Side chains at the interface of a minibinder and a DinB family protein

The starting design was a 65-residue minibinder that laid its first two helices against the target, a DinB family protein from Fictibacillus. Every structure and binding outcome here was computed, and none was measured.

Target sequence: MTIISEFRDSWLKHRVVLERLVQETESTHVRFKPWEGAMPLGELIVHIGSSGDMFLKTLLAGVFVSPAAPPEFETMNDVRSILQSYTEQTKQDFESLQPEHLEKEIDLFGYEASGRLWLENMRDHEIHHKGQLFVYVRMTGQENVPFFTLQPKRRQERS

Starting design: MYYTEEERIEAVERFLKNFKESIEKQKEKKSPKELRYAYLFAFRFAAGFFDNERLAKKALERLKK

Folding the sequences together gives this model.
Amino acid sequence: MTIISEFRDSWLKHRVVLERLVQETESTHVRFKPWEGAMPLGELIVHIGSSGDMFLKTLLAGVFVSPAAPPEFETMNDVRSILQSYTEQTKQDFESLQPEHLEKEIDLFGYEASGRLWLENMRDHEIHHKGQLFVYVRMTGQENVPFFTLQPKRRQERS
Amino acid sequence: MYYTEEERIEAVERFLKNFKESIEKQKEKKSPKELRYAYLFAFRFAAGFFDNERLAKKALERLKK
């Protein structure tokens, strides 16, 4: 069955771009906020990682798993490391997913839905915030950002 | 299809209430720091999920003890 691996790949293409954007964000902007009340840039990045972790842990458990507190951070390098750790953990959690996790009905936030729907919501939530992060980075004056999604691959000749 | 402001606040309030109740069922297993983060996460998630920080703040105010 490849449905889980197809979904993981669809999520990973966005996470790879997120990591590149975060790697390329200048270190002086970790506390940047586009307006009063907004999440600071570093907090937004950690929120994306933490949210993905909460969804995957919830699917594996078949019941709500409260989000774990992330490590504290001071610098953009700390944020980069925290996101990388979330990415590795989430990749491992995808390897543990089984078809029954996608079929199970889970009550989150007062909504009952299948694990598959919650997994789609995990990806959608990340894409939404990644879009916000592109705007944050542009507002700091940084002109270059990666492509929105996967970069074109070089193709080998096929039969 | 339009929702009134009250209907929108009620939807966000219901989301936050349910999220907080789910956190509280697990609170005996959590440090005060972990609980504070979980509540902050719930607010941030609601604000992002509904794409409306104003409504999330109003909903949170209505849930105050």

The binder's first helix met the target's Phe64, Phe109 and Tyr111. Its second helix placed aromatic side chains against the target's helical surface around His47 and the loop around Pro67. Just beyond that helix, the binder's Asp51 rested on the target's His128. Each candidate was made from the best design so far, the incumbent, and compared with it.

For the F41A variant, predicted affinity held steady. In the binder's second helix, Phe41 had covered the target's His47, Ser50, Ser51, Met54 and Pro67, whereas alanine reached only Pro67. The pose shifted, and new contacts, including binder Phe45 against target Ser51, may have compensated. The change was not kept.

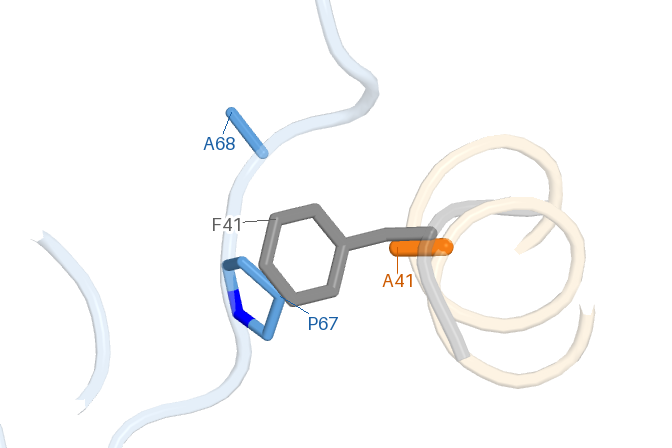
F41A near target Pro67 and Ala68, with the old binder laid onto the new pose, the old side chain in gray, the new in orange and target residues in blue. Throughout, dashed lines are the polar contacts of just the one model drawn; the text follows the consensus of the predictions, so the two can differ.

Per the model, R44Q probably left recognition of the target intact. Arg44, in the binder's second helix, had touched target Met39 and formed a salt bridge with Glu43. Glutamine retained only the Met39 contact, suggesting that the charge pair contributed little. Arginine stayed.

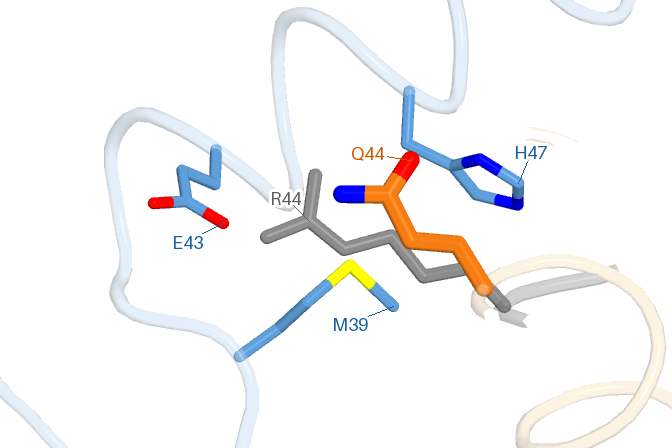
R44Q beside target Met39, Glu43 and His47.

The F15Y variant was expected to keep the incumbent's affinity. In the binder's first helix, Phe15 had lain against target Phe109 and Tyr111, while tyrosine met only Phe109. The added hydroxyl brought no evident benefit and was not retained.

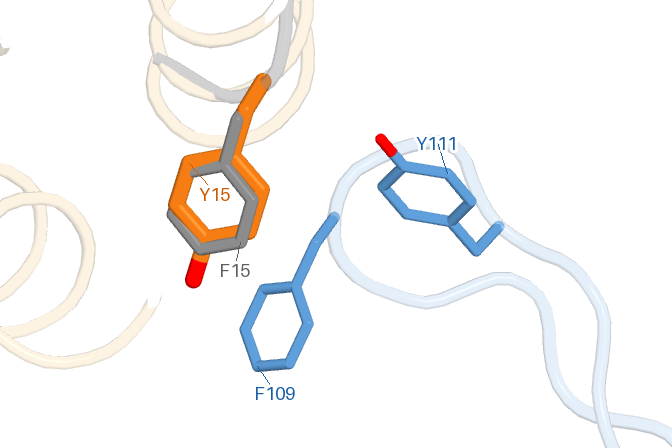
F15Y beside target Phe109 and Tyr111.

For Q26L, computed affinity was about the same. The binder's first-helix Gln26 had rested on target Phe64 and hydrogen-bonded to the backbone of Phe64 and Ser66. Leucine preserved only the packing, so those bonds appeared dispensable, perhaps because water could replace them. The incumbent stood.

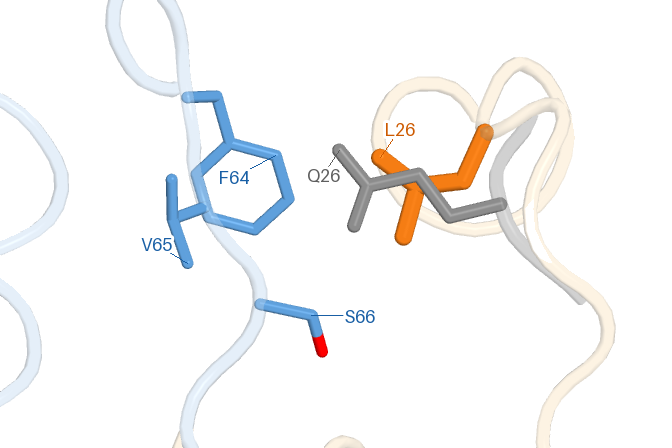
Q26L near target Phe64, Val65 and Ser66.

In the model, S22N probably made little difference to recognition. Like serine, asparagine at this first-helix position touched target Phe64, and its longer reach added a hydrogen bond to the backbone of Phe109. That bond gave no clear advantage, and serine stayed.

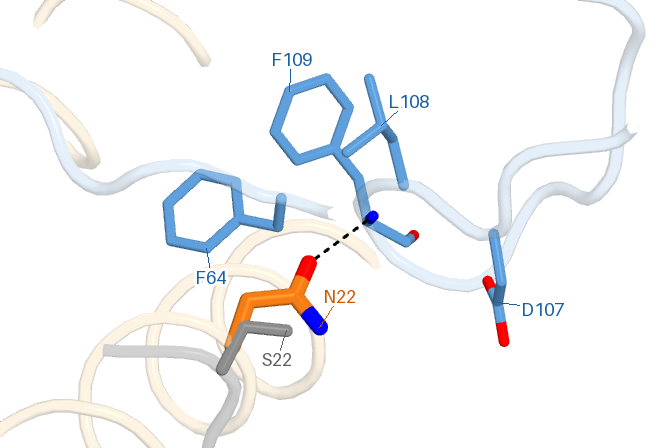
S22N among target Phe64, Asp107, Leu108 and Phe109.

The E53Q variant was predicted to match the incumbent's affinity. Glu53, in the binder's third helix, had only grazed target Trp35 and Gly37. Glutamine, whose amide can donate a hydrogen bond, settled against Gly37 and bonded to its backbone, but was not carried forward.

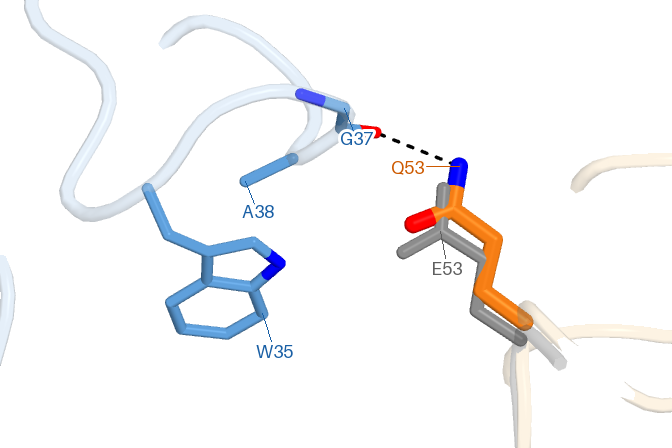
E53Q near target Trp35, Gly37 and Ala38.

For the S22I variant, modelled affinity declined. The binder's Ser22 had sat against target Phe64, but with isoleucine no reliable pose emerged, so new contacts could not be read. Since asparagine had been tolerated, this site may have preferred a polar side chain or lacked room for branching near the backbone.

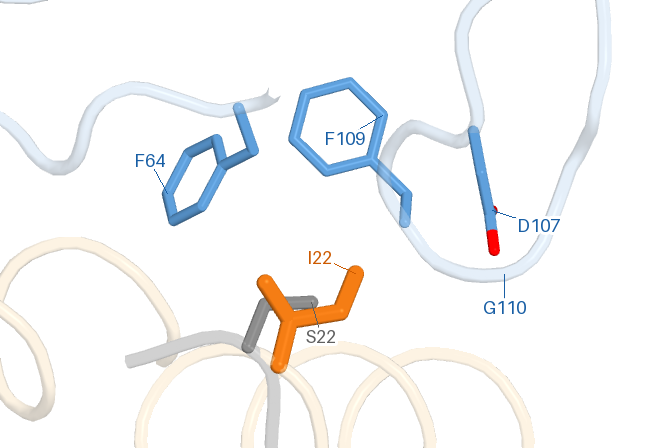
S22I with target Phe64, Asp107, Phe109 and Gly110.

Per the model, A38Y probably impaired recognition. Ala38, in the binder's second helix, had just brushed target Ser66 and Pro67. Tyrosine pressed against Pro67, while binder Gln26 lost its bond to the target's Ser66 backbone. The large ring plausibly crowded this loop, and alanine stayed.

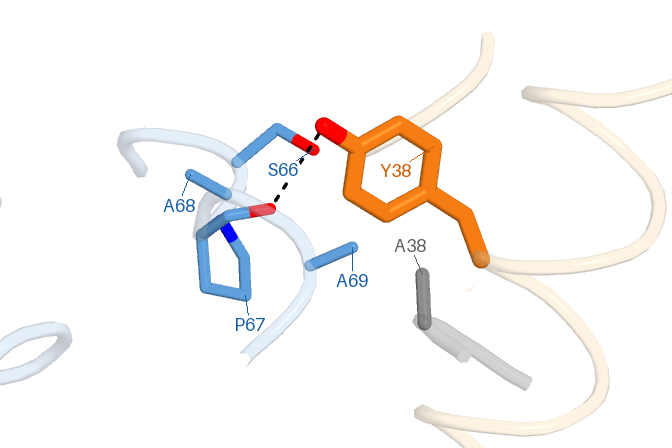
A38Y beside target Ser66, Pro67, Ala68 and Ala69.

The F15I variant was predicted to gain a great deal of affinity, and it became the incumbent. Isoleucine kept the first helix's contact with target Tyr111 but gave up Phe109. Elsewhere, binder Asp51 gained a hydrogen bond to target His128, and binder Glu53 came against target Gly37. A smaller hydrophobic side chain may have let the whole binder seat better.

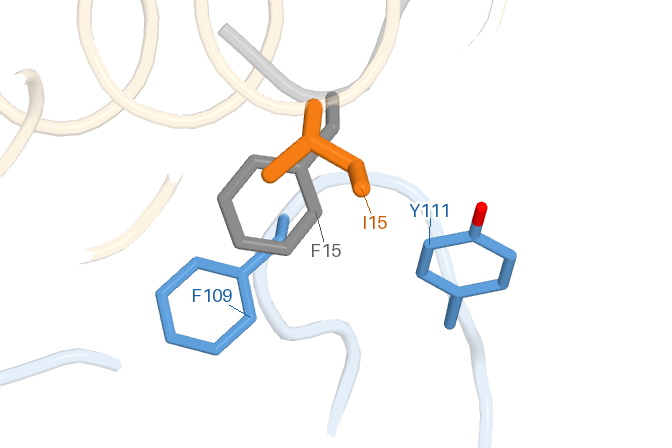
F15I beside target Phe109 and Tyr111.

For I23M, predicted affinity fell sharply. Ile23, in the binder's first helix, had touched target Phe64, and methionine reached Ser66 as well. However, binder Phe41 left target Ser50, and binder Asp51 and Glu53 lost their hydrogen bonds to target His128 and Trp35, respectively. The longer chain seemed to disturb distant parts of the interface.

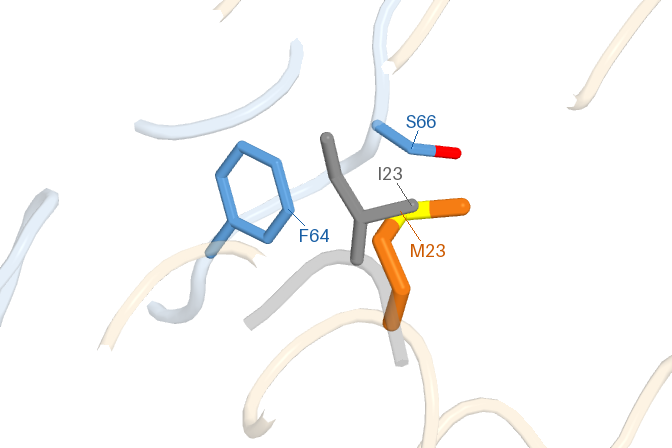
I23M beside target Phe64 and Ser66.

The model suggested that F19Y probably weakened recognition. Either ring at this first-helix position contacted target Phe64 and Phe109, but with tyrosine, binder Gln26 no longer leaned on target Phe64, nor binder Asp51 on target His128. A hydroxyl may have been poorly suited to these nonpolar neighbors.

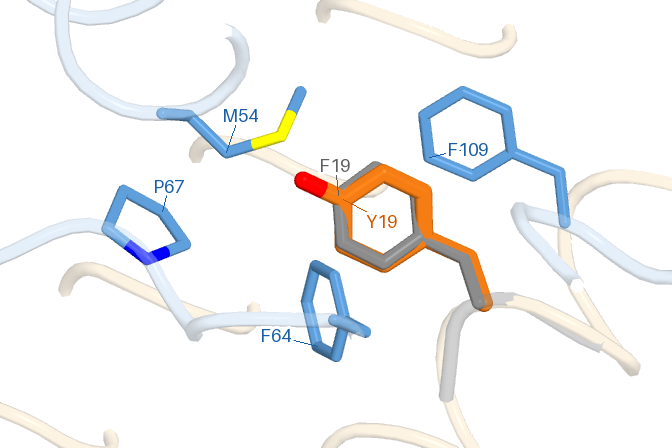
F19Y among target Met54, Phe64, Pro67 and Phe109.

The F45M variant was expected to retain the incumbent's affinity. In the binder's second helix, Phe45 had met target Phe55, Phe109 and His125, and methionine exchanged Phe109 for His47. A flexible hydrophobic chain apparently served about as well as a ring, and phenylalanine stayed.

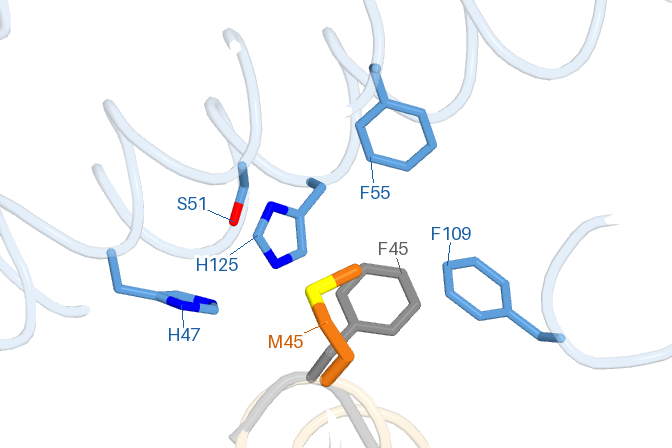
F45M among target His47, Ser51, Phe55, Phe109 and His125.

For the Y37H variant, computed affinity dropped steeply. The binder's second-helix Tyr37 had hydrogen-bonded to target Ser50 while lying along Ala68, Ala69 and Pro70. Histidine kept only Ala69, and contacts elsewhere were lost, including binder Ile15 with target Tyr111. The shorter side chain probably could not bridge the target's helix and loop.

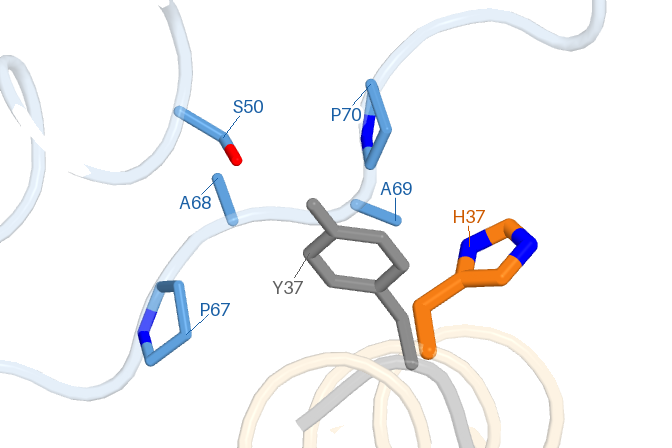
Y37H near target Ser50, Pro67, Ala68, Ala69 and Pro70.

Per the model, K30R probably preserved recognition. Lys30, in the loop after the binder's first helix, had made only glancing contact with target Ser66. Arginine donated a hydrogen bond to that residue's backbone without evident benefit, so lysine stayed.

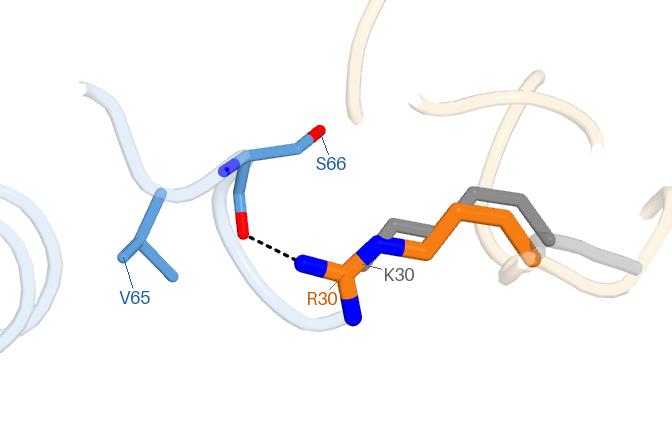
K30R beside target Val65 and Ser66.

The L40K variant was predicted to bind about as tightly as the incumbent. Leu40, in the binder's second helix, had no consistent target contact, whereas lysine formed a salt bridge with target Glu43. The cost of drawing both charges out of water may have offset their attraction. Leucine was retained.

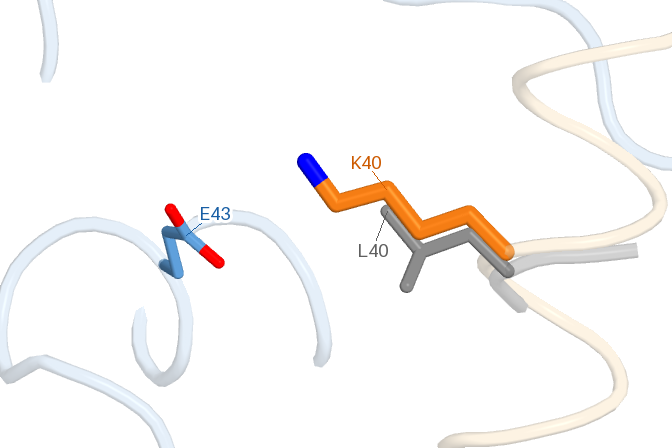
L40K beside target Glu43.

For A38F, modelled affinity declined greatly. Where the binder's alanine had skimmed the target loop, phenylalanine engaged Phe64, Ser66 and Pro67. Binder Ile23 and Gln26 lost their packing against target Phe64, and Gln26 its bond to the Ser66 backbone. As with tyrosine, added bulk appeared to displace neighboring contacts.

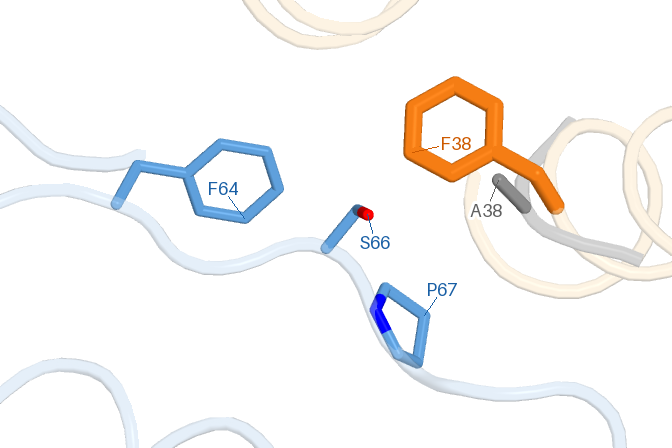
A38F beside target Phe64, Ser66 and Pro67.

In the model, D51K probably impaired recognition severely. The binder's loop residue Asp51 had hydrogen-bonded to target His128 and Gln132, and the lysine variant could not be placed with confidence. Replacing a short, negative acceptor with a long, positive donor likely spoiled that polar pairing.

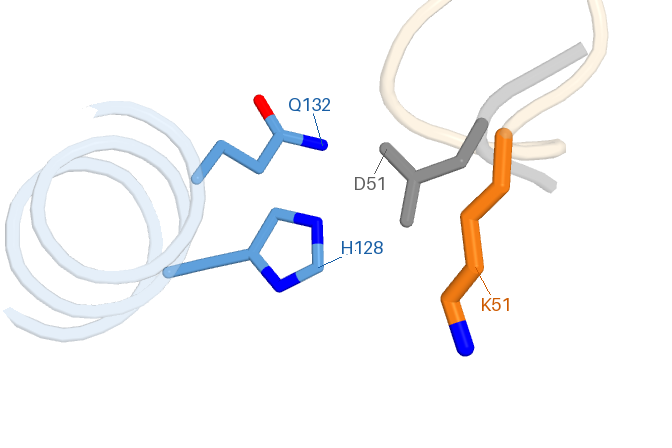
D51K near target His128 and Gln132, with the variant laid onto the earlier design's pose.

The F19M variant was expected to gain affinity, and the change joined F15I in the incumbent. Methionine kept the contacts with target Phe64 and Phe109. Binder Phe45 gained target His47 and Met54, and binder Lys30 bonded to target Ser66, although binder Asn18 and Gln26 lost bonds to the target backbone. A flexible nonpolar chain may have allowed the second helix a closer fit.

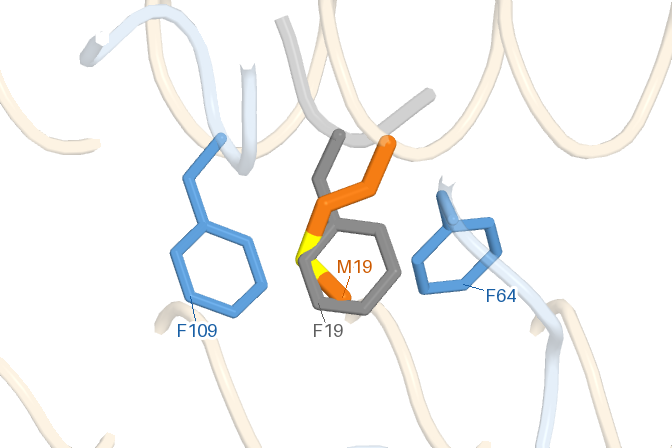
F19M beside target Phe64 and Phe109.

For I15F, which restored the starting residue, predicted affinity fell steeply. Both side chains touched target Phe109 and Tyr111 in this background, so local contacts did not explain the result. Elsewhere, binder Tyr37, Phe45 and Phe49 lost packing against target Ser50, Met54 and Phe109, respectively, again suggesting that this position influenced how the binder sat. Isoleucine stayed.

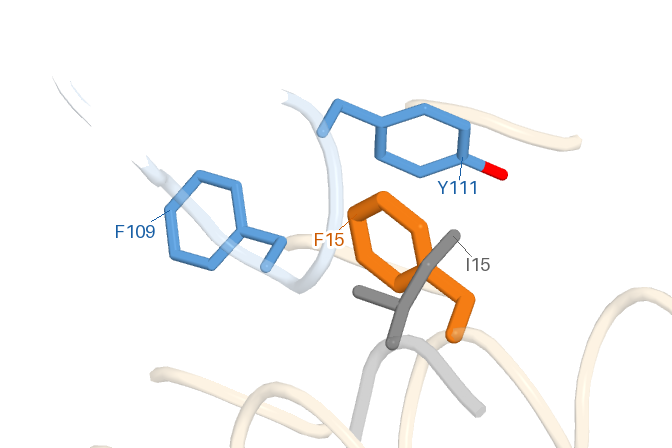
I15F beside target Phe109 and Tyr111.

The best design overall was F15I/F19M, which had a confidently modelled interface and was predicted to bind far better than the start.

Final design: MYYTEEERIEAVERILKNMKESIEKQKEKKSPKELRYAYLFAFRFAAGFFDNERLAKKALERLKK

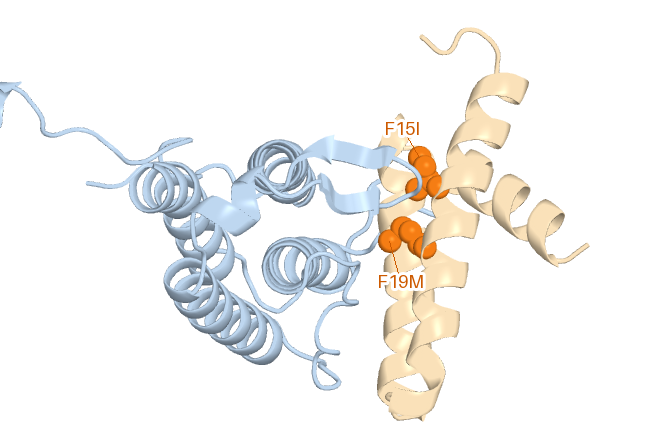
The final complex, with the target in pale blue, the binder in pale orange and side chains that differ from the start as orange spheres.

Against this target's Phe64, Phe109 and Tyr111, the predictions favored nonaromatic hydrophobic side chains on the binder's first helix: Ile15, Met19 and Ile23. Shape appeared to matter, since methionine helped at position 19 and hurt at 23. They also favored binder Tyr37, spanning target Ser50 and the nearby loop, a small residue at binder position 38, and binder Asp51 facing target His128 and Gln132. The binder's Phe41 and Phe45 covered the target's helical surface, though the former could give way to alanine, with a shift in pose, and the latter to methionine.

The binder substitutions that the predictions disfavored were aromatic rings at 15, 19 and 38, isoleucine at 22, methionine at 23, histidine at 37 and lysine at 51. Extra hydrogen bonds from positions 22, 30 or 53, or a salt bridge from 40, left predicted binding about where it had been.